User: The target is a peroxiredoxin from Bacillales.

Target sequence: MSREQAPDFCLPTLNKDQTVCLHDLRGKAVLLSFWVTWCPSCQADLPKKEVFARSLDASRFAFYTINVTGREADPDRVEPFIREHGYRFPVLLDHGRSTYDAYEISSVPTSVLINPEGRIVGRYGEETPFTDVIQDLGRLLG

Starting binder: MTKREVKRLMRRRLKRLKKRRGMSDEQYEMMYEMMSALMDEMDAEEGEEEMEELLEILALMMKN

Predicted starting complex, target first:
Amino acid sequence: MSREQAPDFCLPTLNKDQTVCLHDLRGKAVLLSFWVTWCPSCQADLPKKEVFARSLDASRFAFYTINVTGREADPDRVEPFIREHGYRFPVLLDHGRSTYDAYEISSVPTSVLINPEGRIVGRYGEETPFTDVIQDLGRLLG
Amino acid sequence: MTKREVKRLMRRRLKRLKKRRGMSDEQYEMMYEMMSALMDEMDAEEGEEEMEELLEILALMMKN
């Protein structure tokens, strides 16, 4: 019984200068965080993700946020939101809600932890303390 | 230990880590900020052991 294979994706970065594909991240633990600008729980969650992203060594670990553009009232508001908050964490733009749906996400914020072999090993909703996510990540990196 | 005491211990451990690894002031501040946020989630009764574990994990993820 193998763990669930993470659905592949190739998504553009917020400024559209790059495309990030999950299949290119094999060999690294990957944390994905799904969010939208208007969600109060997302807004409360993002500051910790910003501090986390600034701390990372990307050689063994990848962190990306995925804005669910198909759930935005106006996707053109994503860039101003990021700028106004001074966020520097990576932002990928979903194709509508295609990745959100493929990952069977039902609410935001939701994070998904993927091991270096590309399998989902954790799913975390808004009620999960970030310390639990960090501890799970530590088990993958150790 | 109280949460305040555990945070004080965390600050001491992080200062030692900064010295041993030659961390820049920016790296130290980022780790301090992350640890502070994580410890704010912790119950007052969660102790030194959880703080030490989180610090070890973040040190593994730190640049440099």

Advisor: All structures and binding outcomes here come from computation rather than measurement.

User: The first mutant has arginine in place of the binder's Met30, which touches target Arg54, and asparagine in place of Leu38, which rests on target Phe130, Thr131 and Ile134. What's the effect on binding?

Advisor: Negative, as predicted, with no reliable bound arrangement. Asparagine may suit that greasy patch poorly, and arginine may repel target Arg54, but their effects can't be separated. The starting design remains the reference, meaning the best so far.

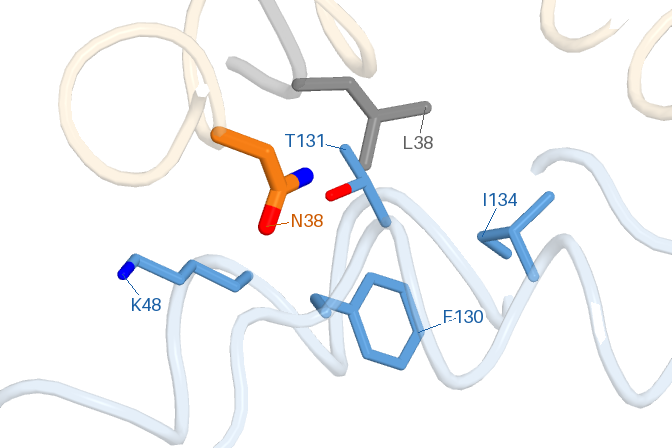
Asparagine (orange) in place of Leu38 (gray), with target Lys48, Phe130, Thr131 and Ile134 in blue. Here and below, any dashes link polar atoms that lie close in one sampled model; the text goes by what most predictions agree on, which may be fewer bonds.

User: Next, methionine replaces Glu50, which grazes target Thr131 and Gln135, and isoleucine replaces Met61, which touches target Phe52, Leu137 and Leu141 and hydrogen-bonds to Asp57, backbone to backbone. Is binding better, or not?

Advisor: Better, yes, in the model. Met50 lies against target Gln135, while Ile61 touches target Leu56 and Leu137 and keeps the backbone bond. Binder Met42 and Met62 also gain contacts. Improved nonpolar packing may explain it, though either replacement could be responsible. This becomes the reference.

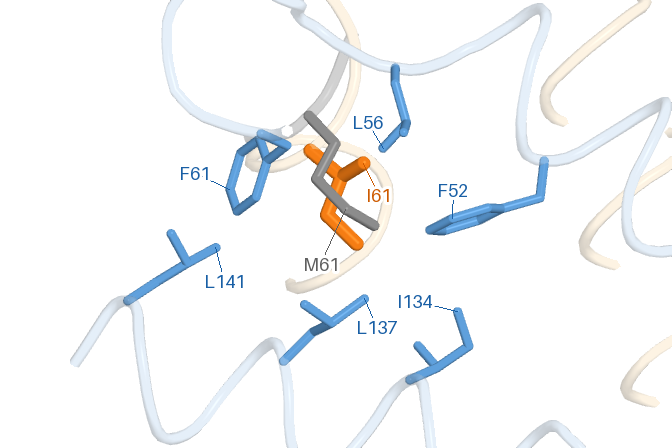
Isoleucine in place of Met61, with target Phe52, Leu56, Phe61, Ile134, Leu137 and Leu141.

User: I'm planning to introduce phenylalanine in place of Leu54, which only brushes target Thr131, Ile134 and Gln135. What happens to binding?

Advisor: Predicted binding decreases. The ring presses against all three, but binder Met50 loses its contact with target Gln135, so the extra bulk may displace a useful neighbour. Leu54 stays.

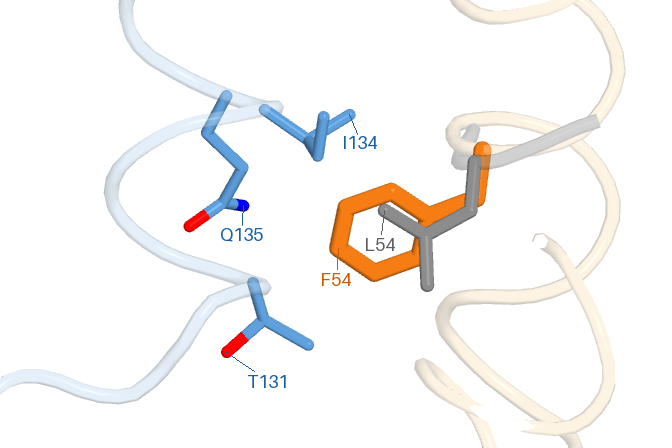
Phenylalanine in place of Leu54, with target Thr131, Ile134 and Gln135.

User: Take valine in place of Leu38, on its Phe130 patch, and arginine in place of Glu41. That glutamate forms a salt bridge with target Lys48, touches Pro129 and Phe130, and hydrogen-bonds to the backbone of Phe130 and Thr131. What does this do to the strength of the complex?

Advisor: It weakens it greatly in the prediction, leaving no dependable docking. Arginine brings positive charge toward target Lys48 and cannot accept those hydrogen bonds, while valine has less reach than leucine. Either could hurt, and neither is kept.

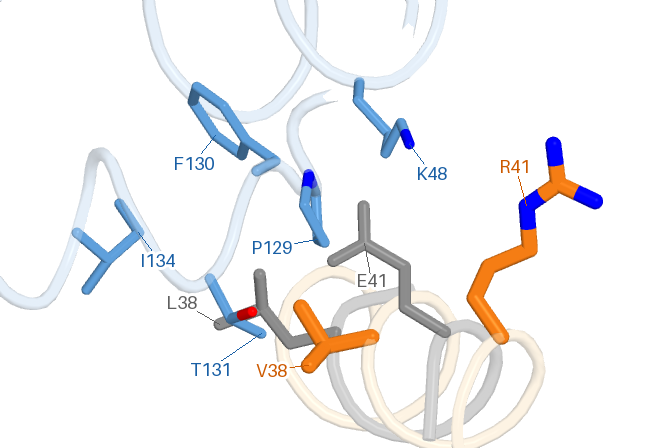
Arginine and valine in place of Glu41 and Leu38, overlaid on the earlier pose with target Lys48, Pro129, Phe130, Thr131 and Ile134.

User: Met30 lies against target Arg54 and Ser55, while Glu33 touches target Val51 and pairs with Arg54. With alanine in place of Met30 and leucine in place of Glu33, does the binder bind more or less avidly?

Advisor: Apparently neither; computed binding looks unchanged. Both new residues make only glancing contact and the salt bridge is gone, suggesting that this edge contributes little. The reference stands.

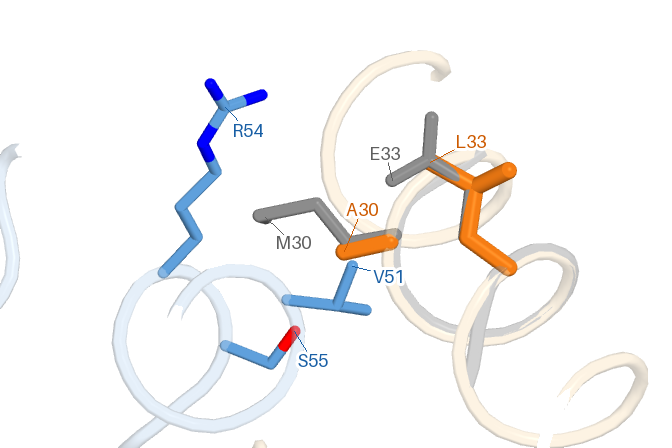
Alanine and leucine in place of Met30 and Glu33, with target Val51, Arg54 and Ser55.

User: Ala37 sits against target Lys48. What's the effect of isoleucine in its place?

Advisor: Positive, the model says. Ile37 keeps that contact and also reaches target Val51, probably filling space beside the lysine's hydrocarbon stem that alanine leaves empty. This is the new reference.

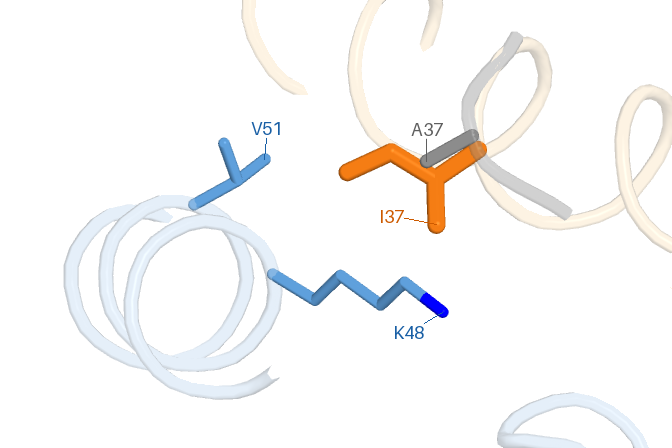
Isoleucine in place of Ala37, with target Lys48 and Val51.

User: Leu55 has no consistent contact with the target. Is binding better with methionine in its place?

Advisor: Not better; it is predicted to be about the same. Methionine also stays clear of the target, and contacts elsewhere shift with little net effect. Leu55 is retained.

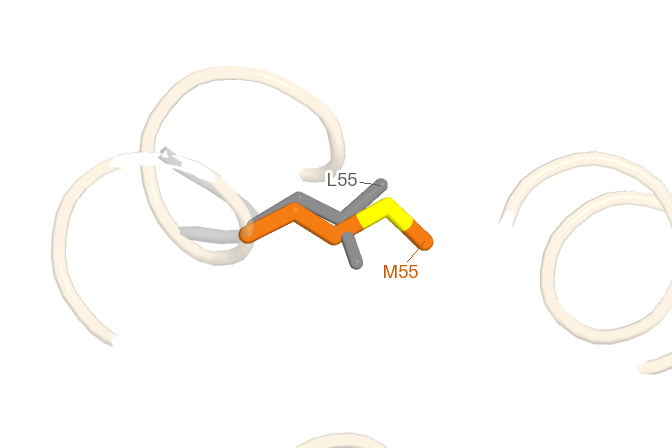
Methionine in place of Leu55, with no target residue near enough to show.

User: Suppose alanine replaces Glu53, which hydrogen-bonds to target Gln135, and valine replaces Met62, which touches target Ser55. What happens to binding?

Advisor: Modelled binding decreases sharply. Ala53 loses touch with the target, and Val62 only skims target Ser55 and Asp57. Binder Glu41, Met42 and Met50 each lose an interaction with target Thr131. The missing Gln135 bond may loosen that region, but the valine could share the blame. Both are dropped.

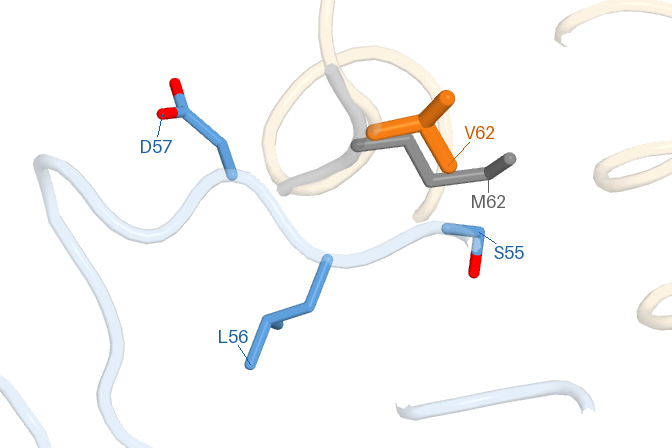
Valine in place of Met62, with target Ser55, Leu56 and Asp57.

User: What about lysine in place of Leu60, which touches target Leu141, and threonine in place of Met62, against target Ser55? What do they do to the complex?

Advisor: They are predicted to strengthen it. Both contacts persist, and binder Lys63 gains one with target Asp57, while Met30 leaves target Arg54. Polar side chains may suit this rim, where lysine's stem can still lie on a leucine, though neither replacement earns the credit alone. This mutant is now the reference.

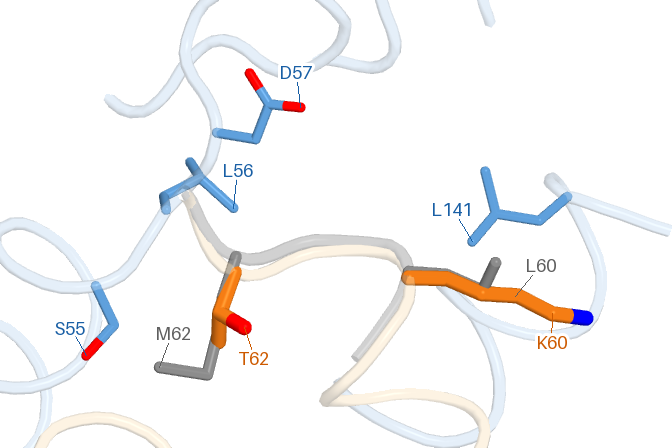
Lysine and threonine in place of Leu60 and Met62, with target Ser55, Leu56, Asp57 and Leu141.

User: The binder's Glu48 makes no lasting target contact. With valine in its place, is binding more or less avid?

Advisor: Neither, going by the prediction. Valine is also off the interface, probably why losing the charge matters little. The reference is unchanged.

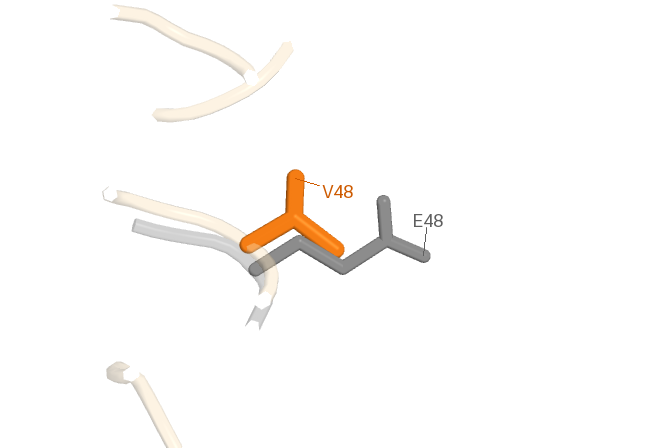
Valine in place of Glu48, with no target residue close by.

User: Thr2, in a loop, has no steady contact with the target. What's the effect of serine in its place?

Advisor: Neutral, as computed. This conservative replacement adds no contact and isn't carried forward.

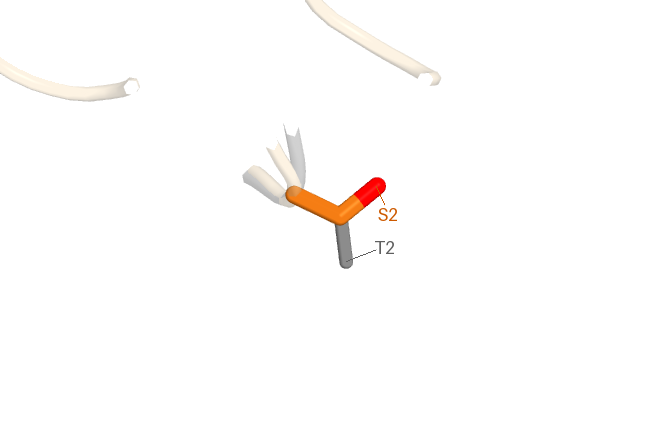
Serine in place of Thr2, with no target residue in range.

User: Neither Met39 nor Ala59 regularly touches the target. Is binding better with isoleucine in place of Met39 and leucine in place of Ala59?

Advisor: No, it's predicted to be far worse. Neither new residue reaches the target, so direct contacts don't explain it. Some packing appears elsewhere, but binder Glu41, Met42 and Met50 again lose interactions with target Thr131, perhaps because the binder's helices sit differently. The reference holds.

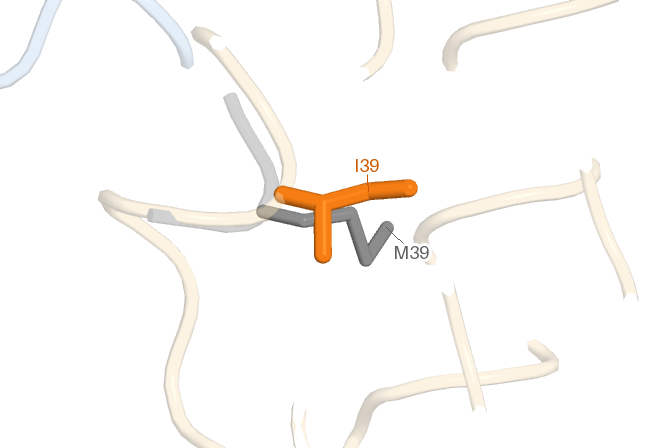
Isoleucine in place of Met39, with no target residue nearby.

User: I'm planning asparagine in place of Gly22, a loop residue off the interface, and leucine in place of Met30, which touches target Ser55. What happens?

Advisor: Binding is expected to stay put. Asn22 makes no steady contact, and Leu30 touches target Arg54 as well as Ser55, again suggesting a tolerant edge. Neither is adopted.

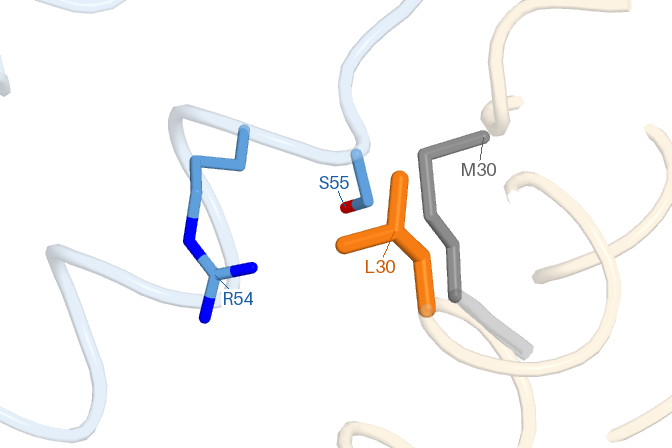
Leucine in place of Met30, with target Arg54 and Ser55.

User: Glu41 has its salt bridge to target Lys48, its packing and backbone bonds around Phe130, and a further hydrogen bond to Thr131. What does histidine in its place do to the complex?

Advisor: Weakens it, in the model. His41 merely grazes target Lys48, and the polar network disappears. A largely neutral ring probably cannot substitute for a carboxylate, which accepts several hydrogen bonds while pairing with lysine. Glu41 stays.

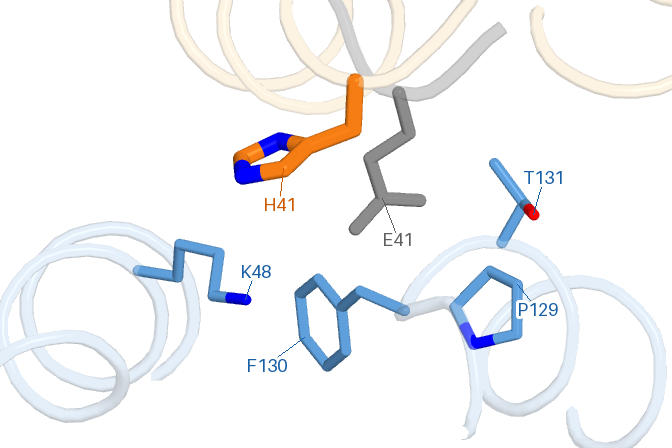
Histidine in place of Glu41, with target Lys48, Pro129, Phe130 and Thr131.

User: Leu38 still rests on target Phe130, Thr131 and Ile134. With isoleucine in its place, does the binder bind more or less avidly?

Advisor: Less avidly, the prediction suggests. Isoleucine has only a loose hold on all three. It is just as greasy but branches nearer the backbone, so leucine's shape seems to matter, consistent with the asparagine and valine mutants. Leu38 stays.

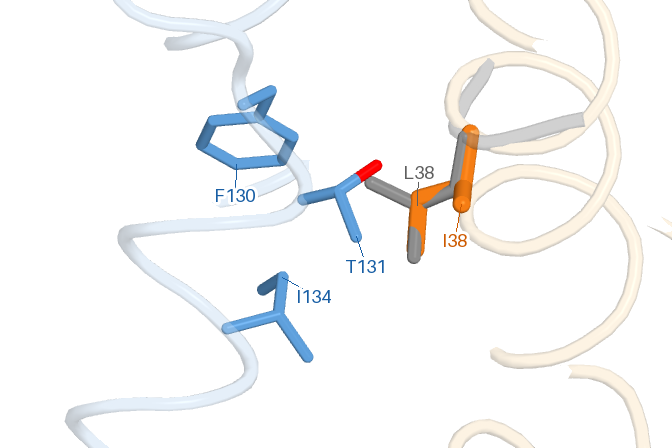
Isoleucine in place of Leu38, with target Phe130, Thr131 and Ile134.

User: Lys63 hydrogen-bonds to the backbone of target Arg54 and Ser55 and touches Asp57. What's the effect of arginine in its place?

Advisor: Neutral, by prediction. Arg63 preserves those interactions and adds contact with target Leu56, so either long, positive side chain seems to serve. The reference stands.

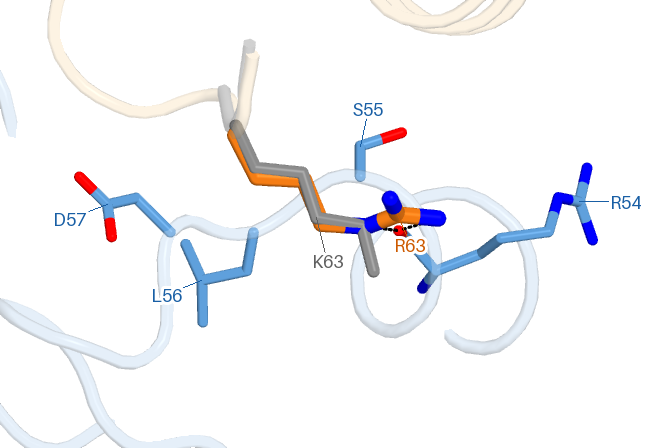
Arginine in place of Lys63, with target Arg54, Ser55, Leu56 and Asp57.

User: Which design is best overall, and what does this target want?

Advisor: The best carries Ile37, Met50, Lys60, Ile61 and Thr62. It is predicted to bind far better than the start, with a confidently modelled interface.

Final binder: MTKREVKRLMRRRLKRLKKRRGMSDEQYEMMYEMMSILMDEMDAEEGEEMMEELLEILAKITKN

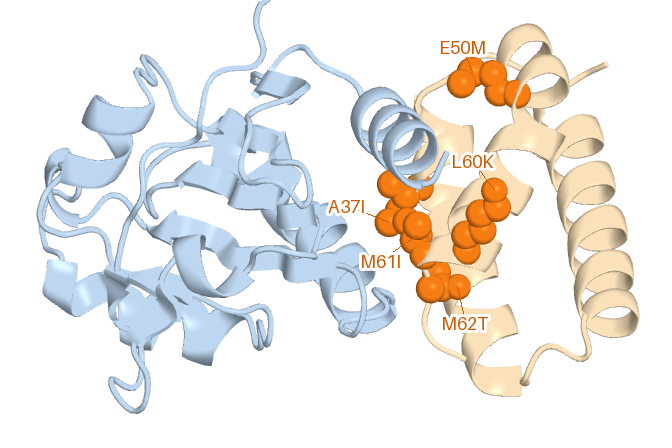
The whole final complex, with the target pale blue, the binder pale orange and the replaced side chains as orange spheres.

The predictions favor a glutamate at binder position 41, engaging target Lys48, Phe130 and Thr131, beside nonpolar packing: leucine at 38 on target Phe130 and Ile134, and isoleucine at 37 on target Lys48 and Val51. Binder Met34 and Ile57 extend that surface, though neither is tested.

With evidence only from paired replacements, they also favor binder Met50 and Glu53 near target Gln135, Ile61 beside target Phe61, and polar Lys60 and Thr62 at the rim. Binder positions 30, 33 and 63 tolerate some variation.

They argue against giving up the carboxylate at 41, reshaping Leu38 or putting phenylalanine at 54. Even positions off the interface need care, since the binder's Ile39 and Leu59 together are predicted to cost a great deal.